# A nanobody against a RelE/StbE toxin, swap by swap

The starting design was a nanobody that sat with all three CDR loops against a type II toxin-antitoxin mRNA interferase toxin of the RelE/StbE family, from bacterial candidate phyla. Every structure and every effect on binding described here came from computation, not experiment.

Target sequence: MMNIRFHKNFEKQYKKLKKREQKKVQERLELFLKNPFNSQLNNHSLKGRYTDYRSINITGDLRAIYKFISEEECIFVVVDSHSNLYS

Starting nanobody, numbered sequentially along the chain: EVQVVESGGGLVQPGGSLRLSCAASGFKRKINNFIMAWYRQAPGNQHERVAIIALLDTTEYPDSVKGRFTISRDNAKNTGYLQMNSLKSEDTAVYYCARITFDNRRGEEYDYWGQGTQVTVSS

Predicted starting complex, target first:
């Protein structure tokens, strides 16, 4: 069973999201807790400056970035648009 | 064994305050990895959700209690709370703590529900 933690940066970015986007984050994190590799999440590893991190989709553009800190625990570090993450 | 136990209810005069507690034990997940809610039921009525705390401590309240009730939780103690201020006679009910999950077809459903704690607001 996976437990999640949230980095302060993730919390800050989450609070800046519109209410509709915050609701989508809640729905996707709930799905993640049930099954992290549900196909709707598009859960995949990242390269470059995010080596060792993974991404899940929140909306068509919004992404959440996380990594495993143990076999049973992960930490979400960023929630931001695809364009901002790779600009 | 999974348990949810509500406490802190009692008799209070209008305008008074109470703090309810929701002790959770036996869960594999930490309390901050749940969506938790407080519900109340007065005689003859259906259950009414009076507070919800979601992931990242996002909270929502119906207009009937907004500004008077505050949901919170202490992850180290695995305990949730409902602070109730400016209590009115219409707040008299049995209060229940629940862990809930989100189901797209039904909106929400809960996994666990305690036995409840009585709150009575009377002169």
């Amino acid at each position: 069973m996976m437990n999640i933690r949230f980095h302060k940066n993730f919390e800050k970015q989450y609070k800046k999201l519109k209410k509709r986007e915050q609701k989508k984050v809640q729905e996707r994190l709930e799905l993640f807790l049930k099954n992290p590799f549900n196909s709707q999440l598009n859960n995949h590893s990242l390269k470059g400056r995010y080596t060792d991190y993974r991404s899940i989709n929140i909306t068509g553009d919004l992404r959440a970035i996380y990594k495993f800190i143990s076999e049973e625990e992960c930490i979400f570090v960023v929630v931001d648009s695809h364009s901002n993450l790779y600009s | 064994e999974v348990q949810v136990v509500e406490s802190g209810g009692g008799l209070v005069q209008p305008g008074g305050s109470l703090r309810l507690s929701c002790a959770a034990s036996g869960f594999k997940r930490k309390i901050n990895n749940f969506i938790m809610a407080w519900y109340r039921q007065a005689p003859g009525n259906q259950h009414e959700r009076v507070a919800i705390i979601a992931l990242l401590d996002t909270t929502e309240y119906p207009d009937s209690v907004k500004g008077r009730f505050t949901i919170s939780r202490d992850n180290a103690k695995n305990t949730g709370y409902l602070q109730m201020n400016s209590l009115k006679s219409e707040d008299t009910a049995v209060y229940y703590c629940a862990r809930i999950t989100f189901d797209n077809r039904r909106g929400e459903e809960y996994d666990y529900w305690g036995q409840g704690t009585q709150v009575t607001v009377s002169s």

CDR1 lay by the target's N-terminus. There, Lys28 and Arg29 touched target Met1, Asn33 hydrogen-bonded to the backbone of target Ile4, and Ile35 reached target Glu30. In CDR2, Leu55 and Leu56 covered a hydrophobic patch made of target Phe6, Phe10, Tyr14, Leu29 and Leu33, while Thr58 hydrogen-bonded to that tyrosine. From CDR3, Phe102 met the target helix carrying Glu30 and Lys34. This design was the current lead as the rounds began.

## Round 1: p.Leu56Ile

The CDR2 swap p.Leu56Ile lowered predicted affinity. Leucine had nestled against target Phe6, Phe10 and Tyr14, whereas the isoleucine variant could not be placed reliably. The two side chains are the same size, so shape probably mattered.

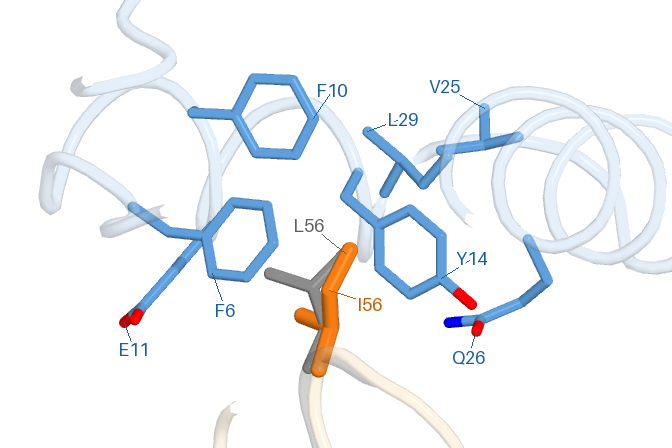
The p.Leu56Ile site, with the old side chain gray, the new one orange, and target residues including Phe6, Phe10 and Tyr14 blue. Here and below, any dashes link polar atoms that lie close in one sampled model; the text goes by what most predictions agree on, which may be fewer bonds.

## Round 2: p.Asn33Leu

With p.Asn33Leu in CDR1, the nanobody was predicted to bind more weakly. Its position on the target became uncertain, perhaps because a leucine side chain cannot make asparagine's hydrogen bond to the backbone of target Ile4.

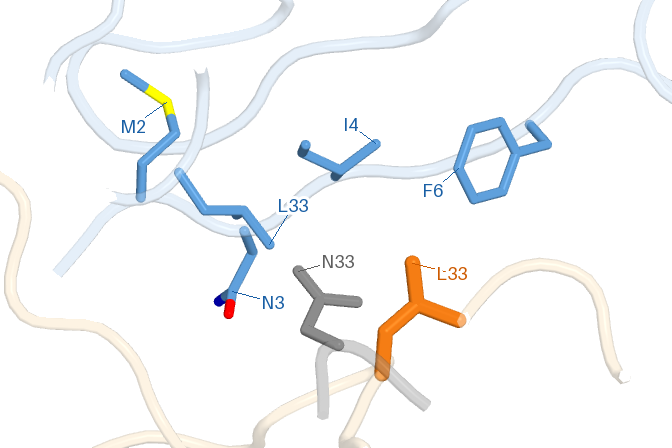
The p.Asn33Leu swap beside target Met2, Asn3, Ile4, Phe6 and Leu33.

## Round 3: p.Leu56Phe

Back in CDR2, p.Leu56Phe was predicted to be severely damaging. An aromatic ring might seem a natural partner for target Phe6, Phe10 and Tyr14, yet no dependable complex emerged. The ring may have been too bulky for the space leucine filled.

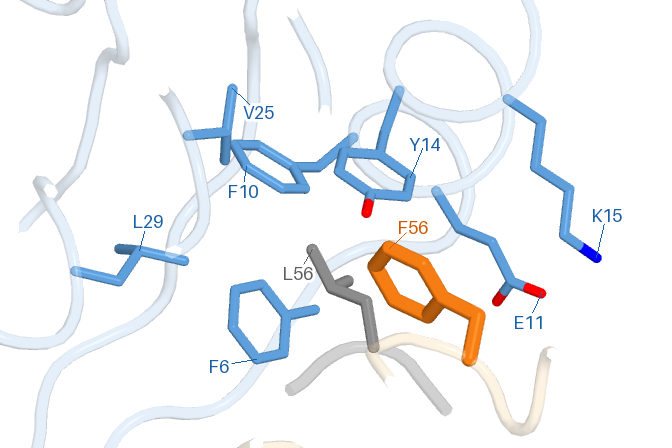
A view of p.Leu56Phe with target Phe6, Phe10, Tyr14 and Leu29.

## Round 4: p.Thr58Ile

Predicted affinity was much lower after p.Thr58Ile in CDR2. Isoleucine kept threonine's branching but lacked the hydroxyl that had bonded to target Tyr14. The variant had no clear placement, suggesting that this polar link helped position the loop.

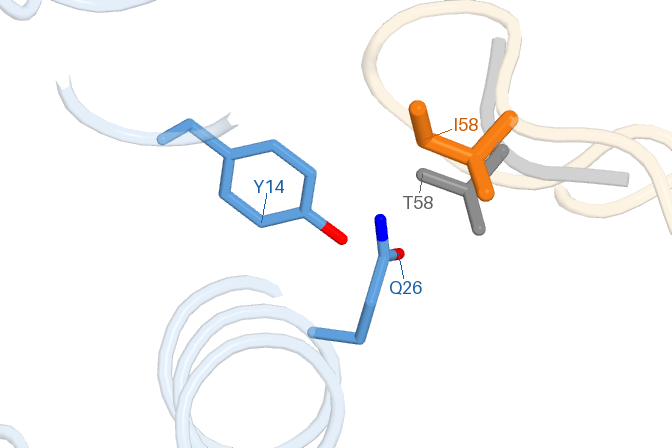
Target Tyr14 and Gln26 around p.Thr58Ile.

## Round 5: p.Arg29Phe

The CDR1 variant p.Arg29Phe was predicted to bind more tightly than the start, and it became the current lead. Arginine had touched target Met1 and Leu33 and hydrogen-bonded to the target backbone at Met2 and Leu33, whereas phenylalanine held no consistent contact.

The nanobody shifted, however. Its Phe102 now also lay against target Leu33 and Lys34, and its Asn104 bonded to the backbone of target Met2. The benefit therefore seemed indirect, arising from a better seat for CDR3.

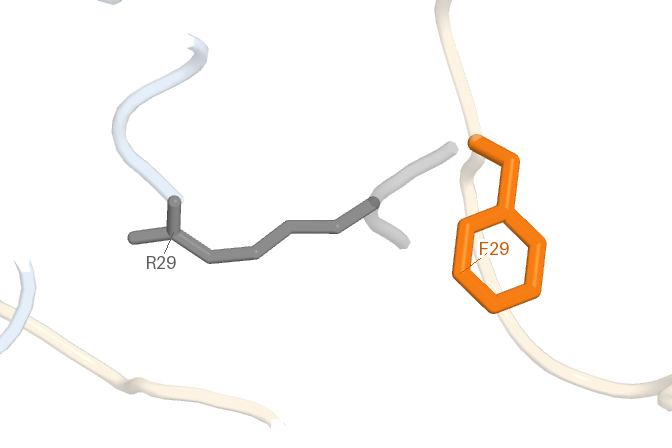
The p.Arg29Phe swap, with the previous binder superimposed on the new pose.

## Round 6: p.Thr101Ala

Added to this new lead, p.Thr101Ala in CDR3 was predicted to be damaging. Threonine had made no lasting target contact. Alanine and binder Phe27 both reached target Met1, but binder Asn104 lost its bond to the backbone of target Met2. Threonine may have been supporting the loop's shape.

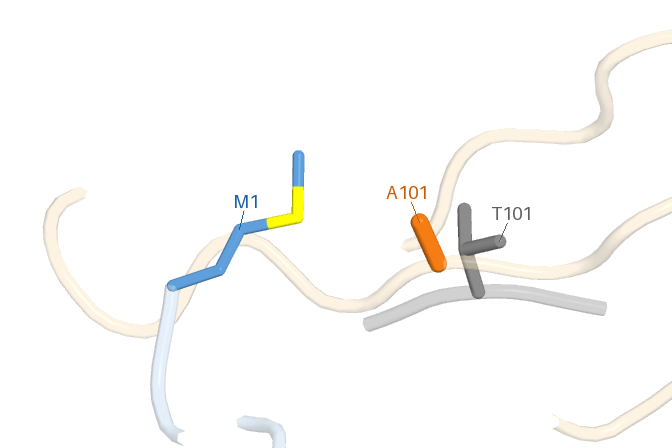
The p.Thr101Ala site next to target Met1.

## Round 7: p.Leu55Gln

The CDR2 swap p.Leu55Gln sharply lowered predicted affinity. Leucine had rested on target Leu29 and Leu33 while its backbone bonded to target Gln26. With glutamine, the modelled arrangement was unreliable, plausibly because a polar amide suited that greasy surface poorly.

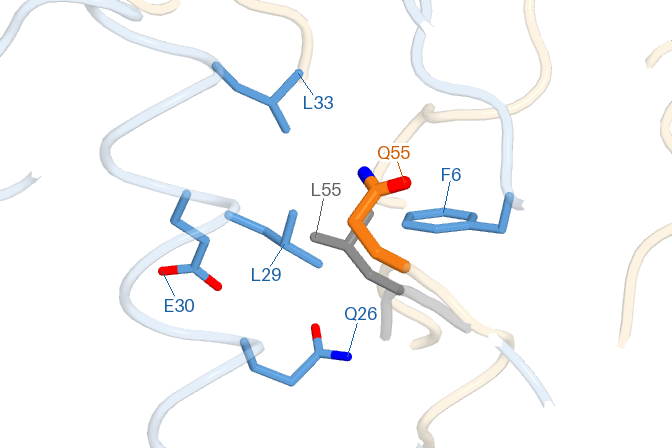
A close-up of p.Leu55Gln among target Phe6, Gln26, Leu29, Glu30 and Leu33.

## Round 8: p.Phe102Tyr

Carrying p.Phe102Tyr in CDR3, the nanobody was predicted to bind more weakly than the current lead. The ring stayed against target Leu33 and Lys34 but no longer lay on target Glu30. Accommodating the extra hydroxyl may have nudged it away.

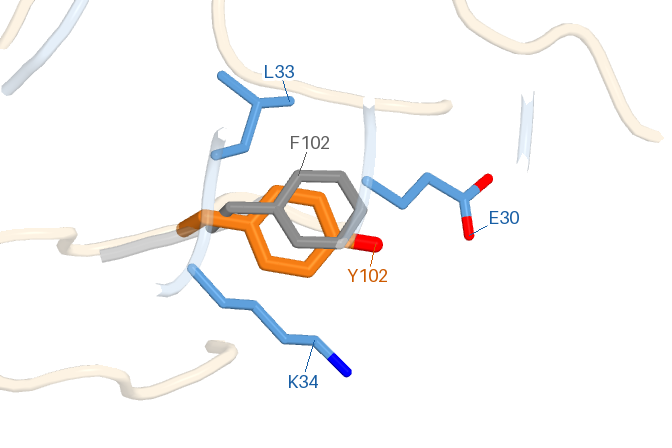
Target Glu30, Leu33 and Lys34 beside p.Phe102Tyr.

## Round 9: p.Phe102Asp

At the same position, p.Phe102Asp was predicted to be highly damaging. No trustworthy placement was found. Aspartate removed the ring that had spanned target Glu30, Leu33 and Lys34, and its negative charge may also have repelled that glutamate.

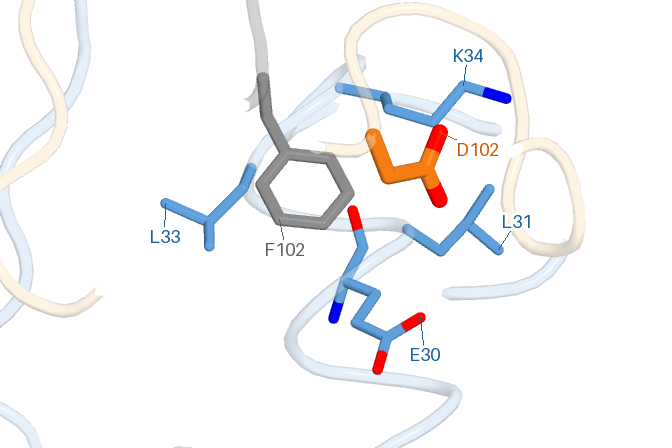
The p.Phe102Asp variant laid onto the earlier pose, with target Glu30, Leu31, Leu33 and Lys34.

## Round 10: p.Leu55Arg

Far weaker binding was predicted for p.Leu55Arg in CDR2. As with glutamine, the complex could not be modelled with confidence. Both results suggested that target Leu29 and Leu33 needed a nonpolar partner, even with the acidic target Glu30 nearby.

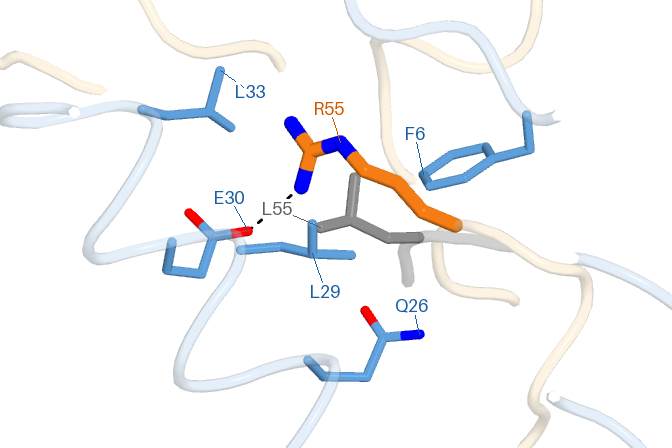
The p.Leu55Arg swap near target Gln26, Leu29, Glu30 and Leu33.

## Round 11: p.Leu56Trp

Next door, p.Leu56Trp gave a much lower predicted affinity. Leucine's fit against target Phe6, Phe10 and Tyr14 gave way to an ill-defined arrangement. Taken with isoleucine and phenylalanine, tryptophan pointed to a site selective for both size and shape.

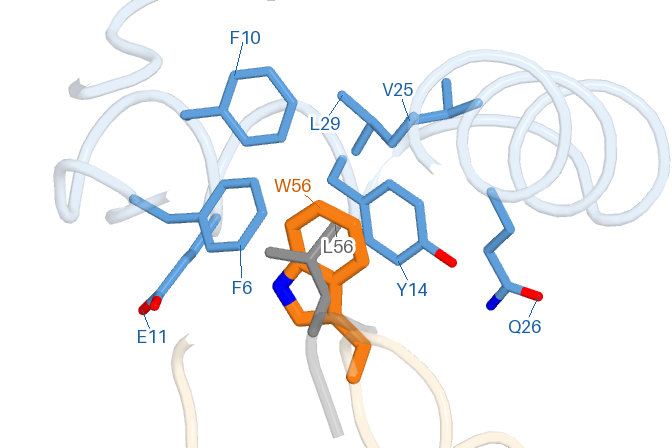
Target Phe6, Phe10, Tyr14 and Val25 around p.Leu56Trp.

## Round 12: p.Glu108Lys

The CDR3 charge reversal p.Glu108Lys was predicted to be strongly advantageous, and it joined p.Arg29Phe in the current lead. Both glutamate and lysine only grazed target Lys34. Elsewhere, binder Ile31 gained contact with target Met1, and binder Asn33 settled against target Ile4. Altered electrostatics or loop conformation may have contributed, but the contacts did not explain so large an effect.

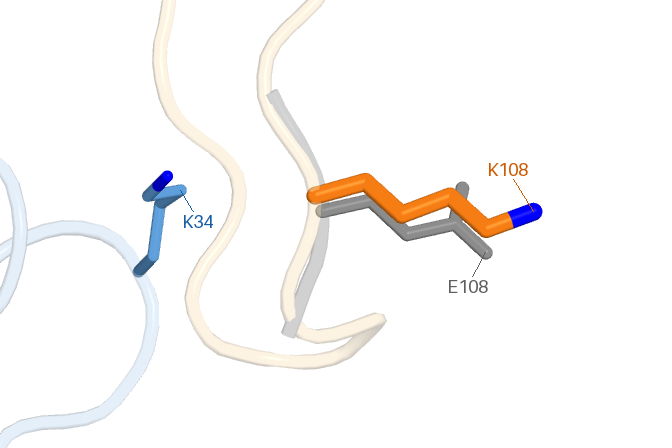
The p.Glu108Lys site with target Lys34.

## Round 13: p.Lys30Pro

With p.Lys30Pro in CDR1, the design was predicted to bind much more weakly. Neither residue did more than brush target Asn3. Binder Asn33 even gained a bond to the backbone of target Met2, and binder Glu109 packed against target Lys34, so the contacts offered no explanation. Proline's rigid backbone may have strained the loop.

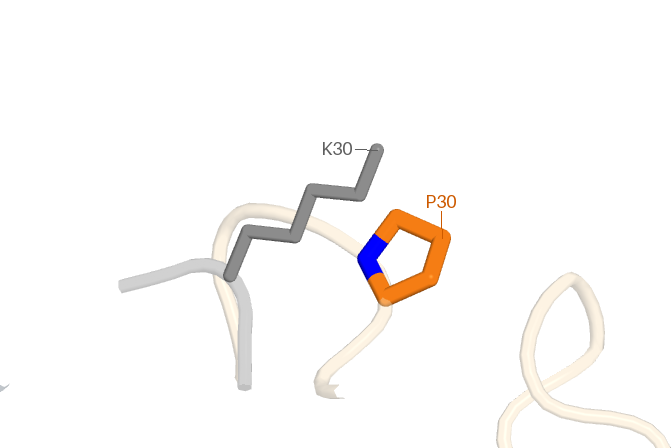
A view of p.Lys30Pro, with the previous binder overlaid on the new pose.

## Round 14: p.Glu109Asp

Predicted affinity fell steeply with p.Glu109Asp in CDR3. Glutamate had formed a salt bridge with target Lys34, despite lying near the like-charged target Glu30. Aspartate, one carbon shorter, kept no stable contact and apparently could not reach. Binder Asp103 also let go of target Met1, and binder Asn104 of target Met2, suggesting a disturbance along the loop.

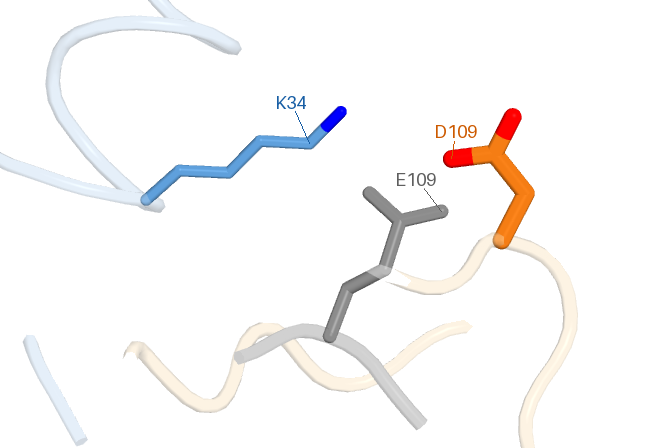
The p.Glu109Asp swap and target Lys34, with the previous binder aligned to the new pose.

## Round 15: p.Ala54Gln

The CDR2 swap p.Ala54Gln gave a higher predicted affinity and was carried into the current lead. Alanine had scarcely reached target Gln26, while the longer glutamine lay against it. That added contact on a polar part of the helix seemed to outweigh the loss of binder Ile31's contact with target Met1.

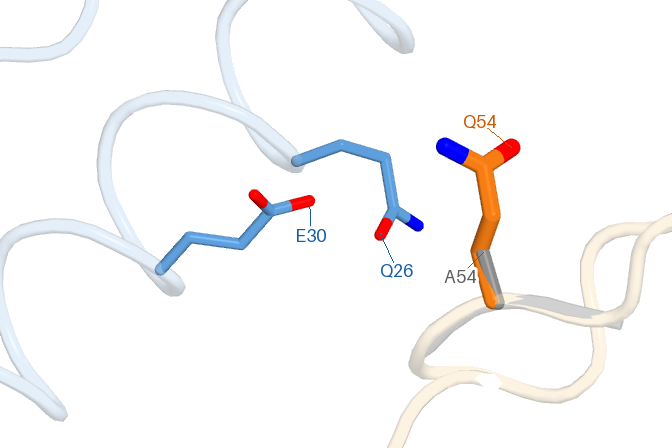
Target Gln26 and Glu30 next to p.Ala54Gln.

## Round 16: p.Asn33Arg

In CDR1, p.Asn33Arg was predicted to be very damaging. Asparagine had bonded to the backbone of target Ile4 and touched both that residue and target Leu33. Arginine instead lay across target Ile4 and Phe6 and formed a salt bridge with target Glu11.

The binder's backbone at Lys30 and Asn32 gained bonds to target Asn3, and its Leu56 reached target Leu29. However, the bond to target Ile4 was gone, as was the one from binder Leu55 to target Gln26. As with leucine at this position, losing asparagine's bond to the target strand was a plausible cost.

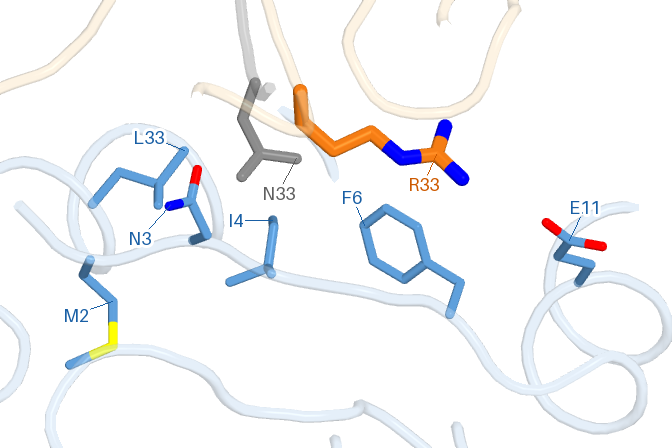
The p.Asn33Arg swap among target Asn3, Ile4, Phe6, Glu11 and Leu33.

## The resulting design and the target's preferences

The best design of the series carried p.Arg29Phe/p.Ala54Gln/p.Glu108Lys and was predicted to bind far more tightly than the start.

Final sequence: EVQVVESGGGLVQPGGSLRLSCAASGFKFKINNFIMAWYRQAPGNQHERVAIIQLLDTTEYPDSVKGRFTISRDNAKNTGYLQMNSLKSEDTAVYYCARITFDNRRGKEYDYWGQGTQVTVSS

Its interface was modelled with confidence. In it, binder Phe29 rested on target Met1, binder Asn32 bonded to target Asn3, and binder Arg105 formed a salt bridge with target Glu72.

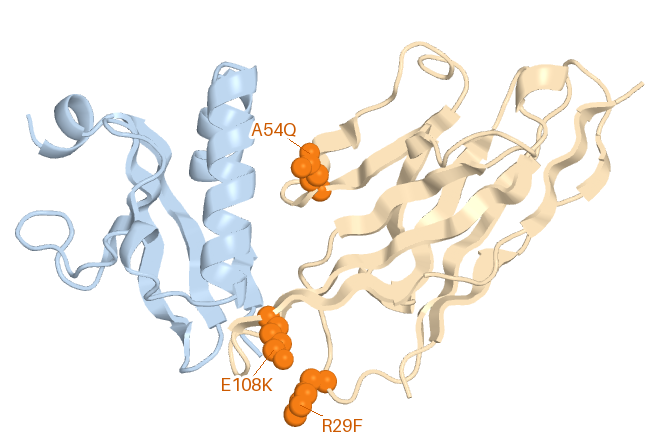
The whole final complex, with the target pale blue, the binder pale orange, and the side chains changed from the start as orange spheres.

The predictions favored a closely fitted hydrophobic center, with binder Leu55 on target Leu29 and Leu33, binder Leu56 in the target's aromatic cluster, and binder Phe102 along the helix. Around it they favored polar side chains of suitable reach: binder Asn33 for the backbone of target Ile4, binder Thr58 for target Tyr14, binder Gln54 for target Gln26, and binder Glu109 for target Lys34. They also preferred phenylalanine at binder position 29 and lysine at 108, apparently for indirect reasons.

On the binder, the predictions argued against polar or charged replacements at 55 and 102, extra bulk or altered branching at 56, and giving up the hydrogen bonds at 33 and 58. They likewise disfavored a shorter acid at 109, proline at 30 and alanine at 101. Overall, they favored keeping the fitted center and its polar anchors intact over simply adding contacts.